# Editing a minibinder against an NTF2 family protein

The target is a nuclear transport factor 2 (NTF2) family protein from Adhaeribacter, possibly a single domain of it, and the binder has 94 residues.

Target sequence: MKSKILLTLFIFFGCVTHLMAQSLDDQSKILQKCIELPALQTHYPRTDNGTLKPLYVMQHAVSFPGNLNVTKNGKPVAFKSKEEVKTNGISAFFLFREFKVTQNSAQVDFAYYYNFQGTYEEFVPVTLELQKTGNTWSITQSKIQEK

Starting binder: MRRLYLEDVELIEEPDGSFRARLDGRNEEGRLVRINLDDDPFAEDGREFRRVIDRYDIIPRSFAPRYRDELDPDAKYRRITREQFERFLRRYRR

Structure prediction before any mutation:
């Protein structure tokens, strides 16, 4: 009886930890797909030497866990509050309106804002639908308003 | 003077009662652009809007909203019709 109770608790505890890890992993993979969209790449800020500057996601309508593993060119993508974006003078950022993830599908709605010049800014609205097969997320539909 | 093809105008009332506005459109290259104003552009003392008129040749197009990002759900958003905006422009172009 004691060994069956202990085994049951161990299995249950392991399942909960696994489900939490999958949720974070799914969010990271989906957000990574957003960051890697080919249509956005030419808008990412670069130094005069062509080196990618930091990329930012604004934590406002959609909040992300701070430990998401999302990178671009080996650099972590930073998550900033609306206040931090304003006070730090961040002029280029992702802003998500919707980020819904189920076990095997996702719906994402965001815009990438860039080229900030005082009151003037440019942006690219994006809507994605994704499907999970195995451990891989794939974009099944996209609407990217480059122009 | 740069050209702005204007497609949407929103007046935004903040929870504290202050006003700002968003002018969404396209530049001469066809890219989606936004001009953010920190005052009510339709008020008599709308200084920021006058600066926009001085810098941009504003050409109103069909006002069909293309994207709305609700950055502050506590604010009140009101779209301005093309007719309202054109009436306002005529006042400044005199």
């Amino acid at each position: 009886m004691k060994s069956k109770i202990l085994l049951t608790l161990f299995i249950f505890f392991g399942c909960v930890t696994h489900l939490m890890a999958q949720s974070l992993d799914d969010q990271s993979k989906i957000l990574q797909k957003c960051i890697e969209l080919p249509a956005l790449q030419t808008h990412y800020p670069r130094t005069d030497n062509g080196t990618l500057k930091p990329l930012y996601v604004m934590q406002h309508a959609v909040s992300f866990p701070g430990n998401l593993n999302v990178t671009k060119n080996g650099k972590p993508v930073a998550f900033k509050s609306k206040e931090e974006v304003k006070t730090n003078g961040i002029s280029a950022f992702f802003l998500f309106r919707e980020f819904k993830v189920t076990q095997n599908s996702a719906q994402v709605d965001f815009a990438y804002y860039y080229n900030f010049q005082g009151t003037y800014e440019e942006f690219v609205p994006v809507t994605l639908e994704l499907q999970k097969t195995g451990n891989t997320w794939s974009i099944t539909q996209s609407k990217i308003q480059e122009k | 003077m740069r050209r702005l093809y204007l497609e949407d105008v929103e007046l935004i009332e903040e929870p504290d009662g202050s006003f700002r506005a968003r002018l969404d459109g396209r530049n001469e290259e066809g890219r989606l652009v936004r001009i953010n104003l920190d005052d009510d552009p339709f008020a008599e003392d709308g200084r920021e809007f006058r600066r926009v008129i001085d810098r941009y040749d504003i050409i109103p197009r069909s006002f069909a909203p293309r994207y709305r990002d609700e950055l502050d759900p506590d604010a009140k958003y009101r779209r301005i019709t093309r007719e309202q905006f054109e009436r306002f422009l005529r006042r400044y172009r005199r």

Every structure and outcome here is computed, and none has been tested in the lab.

The binder lays its third strand alongside a target strand. Its L32, R34 and N36 make backbone hydrogen bonds to the target's F123, E121 and T119, while V33 and Y56 rest against the target's Y120. A binder loop running from Y67 to L71 reaches the target's H60, L95, R97 and Y113.

Each variant is compared with its parent, the best design so far. Swaps always name binder residues.

## V33I and D72H

Do V33I and D72H give better predicted affinity than the parent has? No, far poorer.

V33, on the third strand, packs against the target's Y120, while D72, in a loop, only grazes the target's H60. Isoleucine adds just one carbon, yet the variant has no reliable pose. The space beside Y120 may be tight, though the histidine could also be responsible.

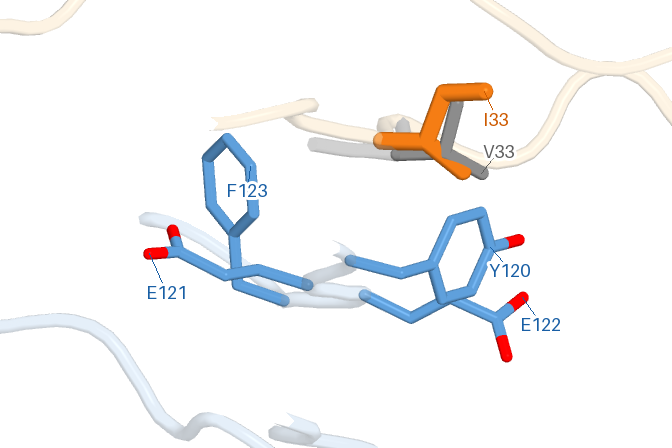
V33I beside the target's Y120, E121, E122 and F123, with the old side chain gray, the new one orange and target residues blue. Dashes in these pictures mark polar contacts in a single prediction; the text follows the consensus of the predictions, so the two can differ.

## R26A and D69Y

True or false: R26A with D69Y is predicted to favor binding. False; it strongly disfavors it.

R26, on the second strand, hydrogen bonds to the backbone of the target's K147, and loop residue D69 to the target's Y113. Alanine has no side-chain donor, and tyrosine is much bulkier than aspartate. Either change might explain why the binder no longer settles into place.

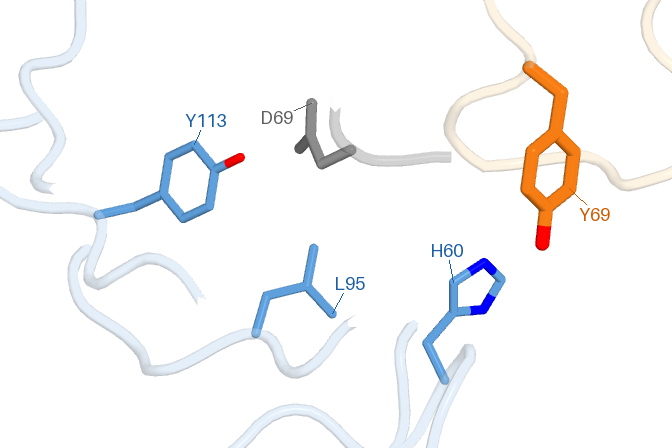
D69Y near the target's H60, L95 and Y113, with the designs superimposed.

## R34L and D72E

Are R34L and D72E predicted to help, hinder or do neither? They hinder, badly.

R34 pairs its backbone with the target's E121 and lays its side chain on F123. Leucine can make the same backbone bond but lacks arginine's reach and charge, while D72E merely lengthens a peripheral acid. That points tentatively to R34L, but the variant's placement is too uncertain to show new contacts.

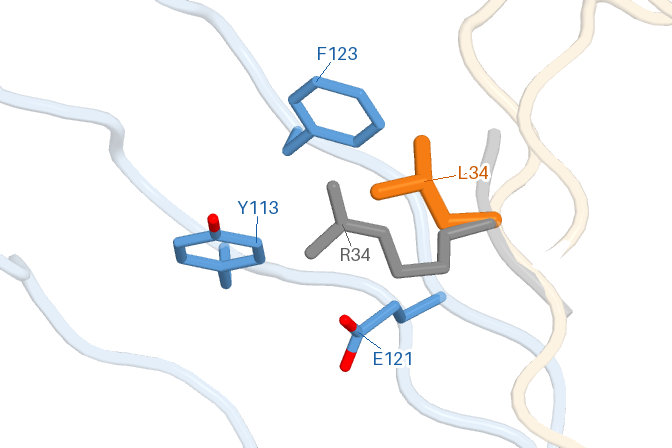
R34L by the target's Y113, E121 and F123, with the designs superimposed.

## D69K and E70S

Does predicted affinity improve with D69K and E70S? No, it falls steeply.

D69K reverses the charge of the loop residue that bonds to the target's Y113, and E70S shortens a neighbor that brushes the target's H60. No dependable pose remains. Both variants that replace D69 fare poorly, suggesting a short acid suits this spot, although neither changes it alone.

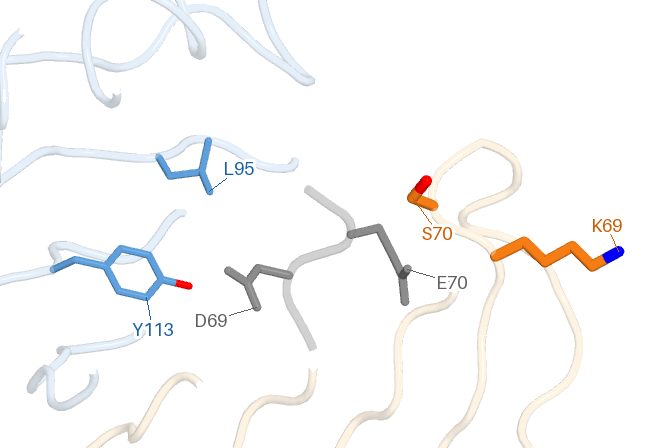
D69K and E70S near the target's L95 and Y113, with the designs superimposed.

## R34T and D72H

True or false: R34T with D72H should favor binding in the model. False; the pair is heavily unfavorable.

Threonine generally sits well in strands, but it is probably too short to cover the target's F123 as R34 does. The model cannot place this variant with confidence. D72H, at the fringe near the target's H60, again shares the possible blame.

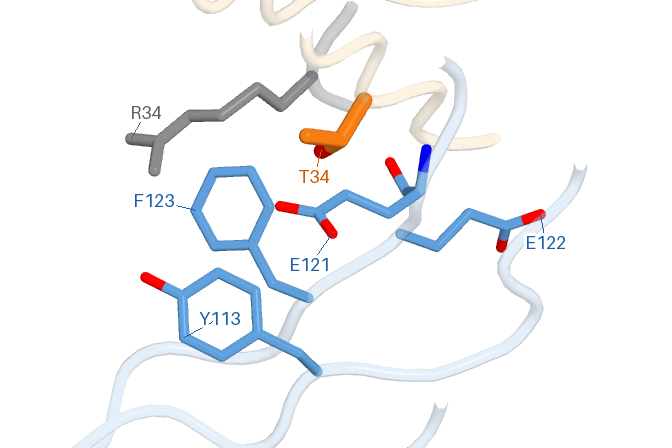
R34T beside the target's Y113, E121, E122 and F123, with the designs superimposed.

## R31Y and R55M

What is the predicted verdict on R31Y and R55M: help, hindrance or neither? A major hindrance.

R31, on the third strand, forms a salt bridge with the target's E122, which neutral tyrosine cannot do. R55, in the first helix, hardly meets the target's Q117. The lost charge pair is the likelier reason that no clear binding mode emerges.

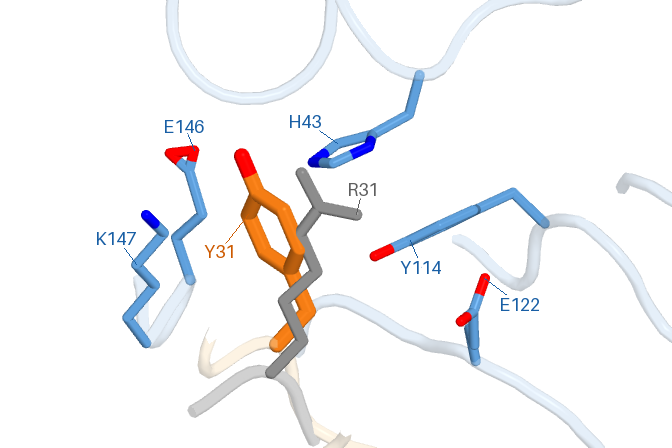
R31Y with the target's Y114, E122, E146 and K147.

## R68M and P73I

Would R68M and P73I raise the modelled affinity? No, they lower it sharply.

R68 bonds to the target's R97 through its backbone, which methionine could also do, and P73 has no lasting target contact. These contacts don't explain why the pose becomes unreliable. Proline restricts the backbone, so replacing it may loosen the loop.

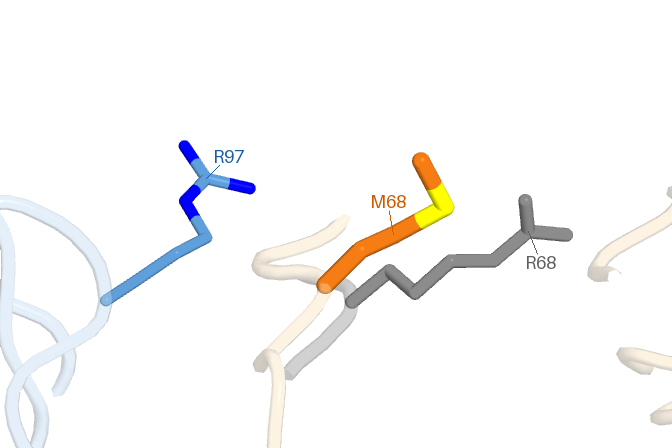
R68M next to the target's R97.

## N27Q and E48Y

True or false: N27Q with E48Y is expected to favor binding. False; it is expected to hurt a great deal.

N27, on the second strand, skims the target's Y120 and E122, and E48, in the first helix, skims T119. Both replacements are larger and might crowd the paired strands. Still, such faint contacts say little about why the variant finds no firm position.

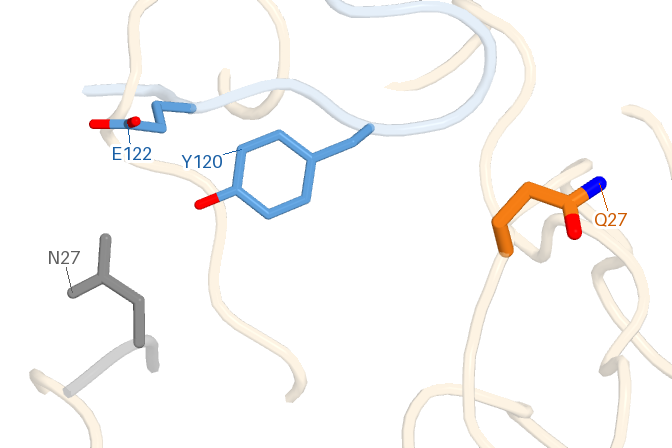
N27Q near the target's Y120 and E122, with the designs superimposed.

## R26G and I35L

Do R26G and I35L count as a predicted help, a hindrance or neither? A severe hindrance.

Glycine removes the side chain that reaches the target's K147 backbone, and it tends to destabilize strands. I35L shifts the branch point of a third-strand residue lightly touching the target's T119 and Y120. The pose is uncertain, as with R26A, so the arginine may matter.

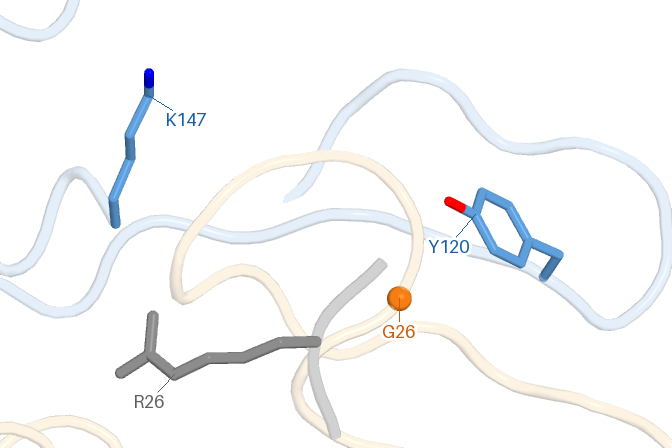
R26G with the target's Y120 and K147, the designs superimposed.

## L71H and D72R

Do L71H and D72R give better predicted affinity than the parent has? Yes, better, and this variant becomes the parent.

L71 packs on the target's H60 and L95 and makes a backbone hydrogen bond to H60. H71 keeps none of this, and R72 only grazes H60, much as D72 does. The gains appear nearby: the binder's E70 now packs against and hydrogen bonds to H60, and its Y67 bonds to the backbone of the target's A111. The loop seems to resettle more favorably, though neither swap can be credited alone.

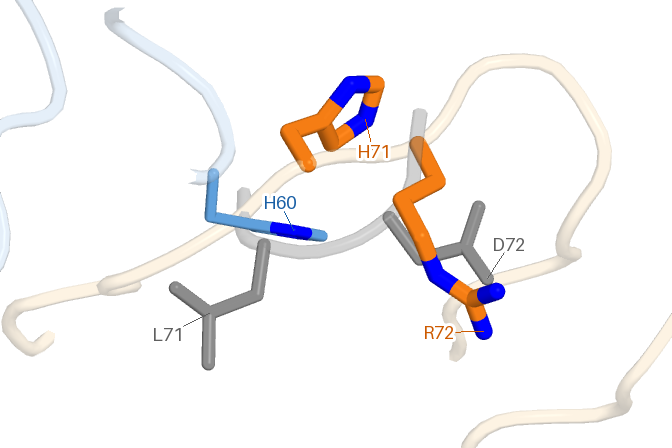
L71H and D72R near the target's H60, with the designs superimposed.

## I35F and N36R

True or false: I35F with N36R is computed to favor binding. False; it disfavors binding by a wide margin.

In the new parent, I35 packs on the target's Y120, and N36 hydrogen bonds to E121 as well as pairing with the T119 backbone. Arginine might seem a good partner for E121, but the variant has no trustworthy pose. Two larger side chains may be more than this end of the strand can hold.

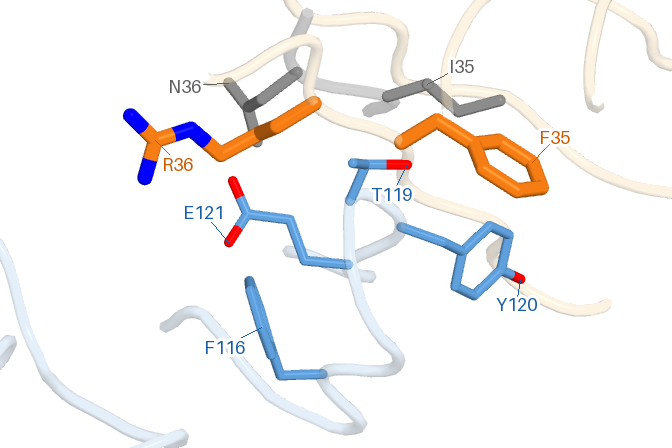
I35F and N36R by the target's F116, T119, Y120 and E121, with the designs superimposed.

## R2Y and R34Q

Help, hindrance or neither: what is predicted for R2Y and R34Q? A large hindrance.

R2, near the binder's N-terminus, barely reaches the target's Q117 and Y120. R34 now hydrogen bonds to the target's Y113 on top of its E121 and F123 contacts. Glutamine can donate hydrogen bonds but is shorter and neutral, and the binder's position becomes unclear. Together with the leucine and threonine variants, this suggests arginine's length and charge are useful here.

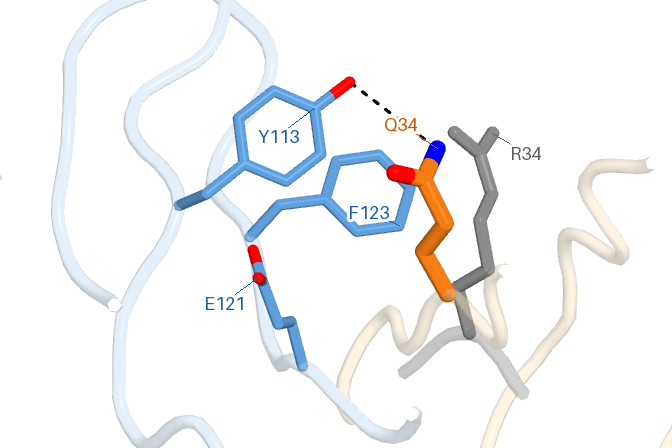
R34Q with the target's Y113, E121 and F123.

## R2E and L32Y

Is the computed affinity better with R2E and L32Y? No, it is poorer, though less drastically than in the other setbacks.

L32 packs on the target's F123, P125 and Q145. Y32 keeps those contacts and the backbone bond to F123, and adds packing on K147 and a hydrogen bond to Q145. E2 still brushes the target's Y120 but leaves Q117. Elsewhere, the binder's Y67 and E70 stop packing on the target's R97 and H60, respectively. The larger ring may gain its contacts at the loop's expense, or the charge reversal at position 2 may be costly.

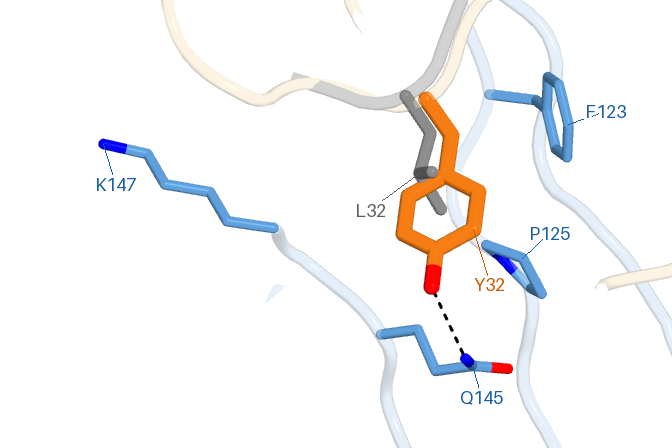
L32Y among the target's F123, P125, Q145 and K147.

## L32I and N36P

True or false: the model favors binding with L32I and N36P. False; it disfavors it greatly.

Both positions pair with the target's backbone, L32 at F123 and N36 at T119. Proline has no backbone NH, fits strands poorly and cannot replace the side-chain bond to the target's E121. It is the stronger suspect for the unresolved pose, though isoleucine could also fit less well on F123 and P125.

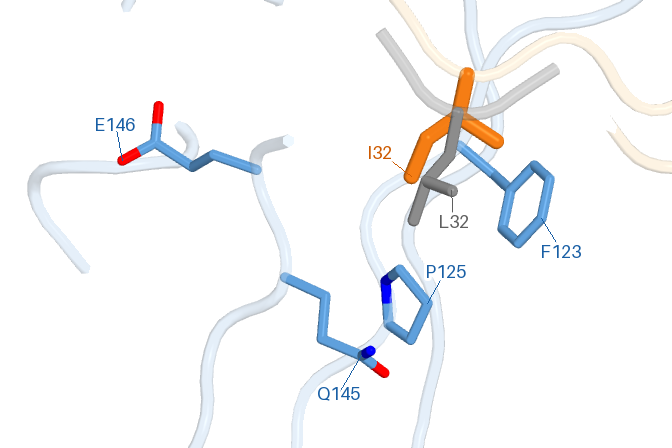
L32I by the target's F123, P125, Q145 and E146, with the designs superimposed.

## R31N and V33I

Should we expect R31N and V33I to help, hinder or do neither? To hinder, considerably.

Asparagine cannot keep R31's salt bridge to the target's E122, and isoleucine enlarges the residue against Y120. No convincing pose results. Both positions have featured in earlier setbacks, so either could be the cause.

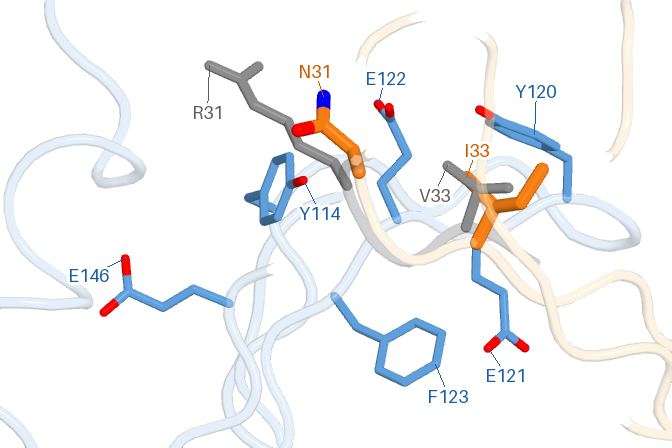
R31N and V33I near the target's Y114, Y120, E122 and F123.

## F19E and F88L

Do F19E and F88L improve on the parent's predicted affinity? Yes, and both are carried forward.

Neither position has a steady target contact before or after: F19 is on the second strand and F88 in the second helix. Yet the loop shifts. The binder's D69 gains a salt bridge with the target's R97, while R68 loses its backbone bond to R97 and Y67 loses its contacts with the target's A111. The binder's E70 also ends up near the target's like-charged D109.

Replacing two aromatic rings may adjust the binder's own packing, and the new salt bridge may outweigh the losses, but the contacts don't settle it.

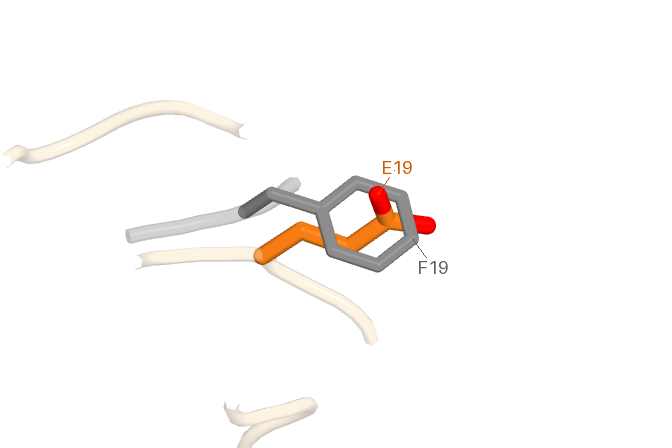
F19E, with no target residue close enough to be drawn.

## V33R and N36Y

True or false: V33R with N36Y is predicted to favor binding. False; it strongly disfavors it.

V33R puts a long, charged side chain where a small hydrophobic one meets the target's Y120. N36Y replaces the compact amide that bonds to the target's E121 with a ring. The model finds no secure arrangement, which is consistent with limited room along this strand, and the parent stays.

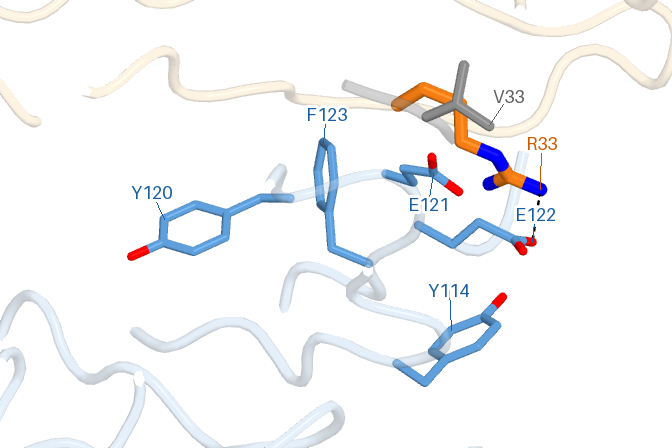
V33R beside the target's Y114, Y120, E121, E122 and F123.

## What this target wants

The best design carries F19E, L71H, D72R and F88L. It is predicted to bind far better than the start, with a confidently modelled interface.

Final binder: MRRLYLEDVELIEEPDGSERARLDGRNEEGRLVRINLDDDPFAEDGREFRRVIDRYDIIPRSFAPRYRDEHRPDAKYRRITREQFERLLRRYRR

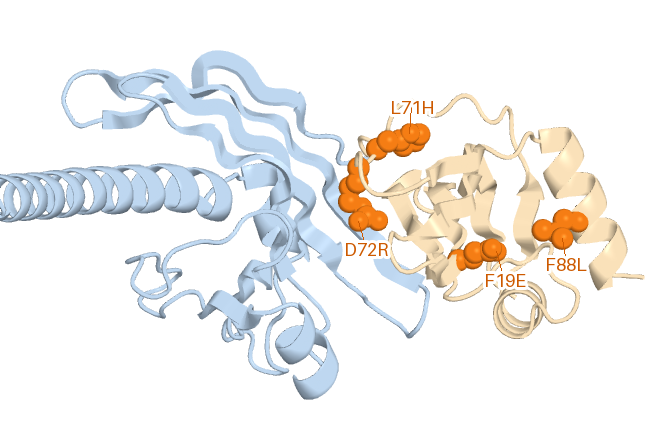
The final complex, with the target pale blue, the binder pale orange and the side chains that differ from the start as orange spheres.

Every variant changes two residues, so preferences at single positions are inferences.

Above all, the predictions favor keeping the binder's third strand paired with the target's T119, E121 and F123. Along it, they favor a positive R31 for the target's E122, a medium hydrophobic L32 on F123 and P125, and a long R34 spanning Y113, E121 and F123. Compact, hydrophobic V33 and I35 cover the target's Y120 with help from L4 and Y56, and a small polar N36 bonds to E121.

Beside that strand, the binder's R26 and N27 supply hydrogen bonds to the target's K147 backbone and E122, respectively. In the loop, the favored design has an aromatic Y67 on the target's F123, P125 and Q145, and an acidic D69 paired with R97.

The predicted gains come from swaps at the interface's edge or away from it, accompanied by shifts in the loop's contacts. The predictions argue against adding bulk or proline to the pairing strand, and against giving up the binder's R26, R31, R34 or D69.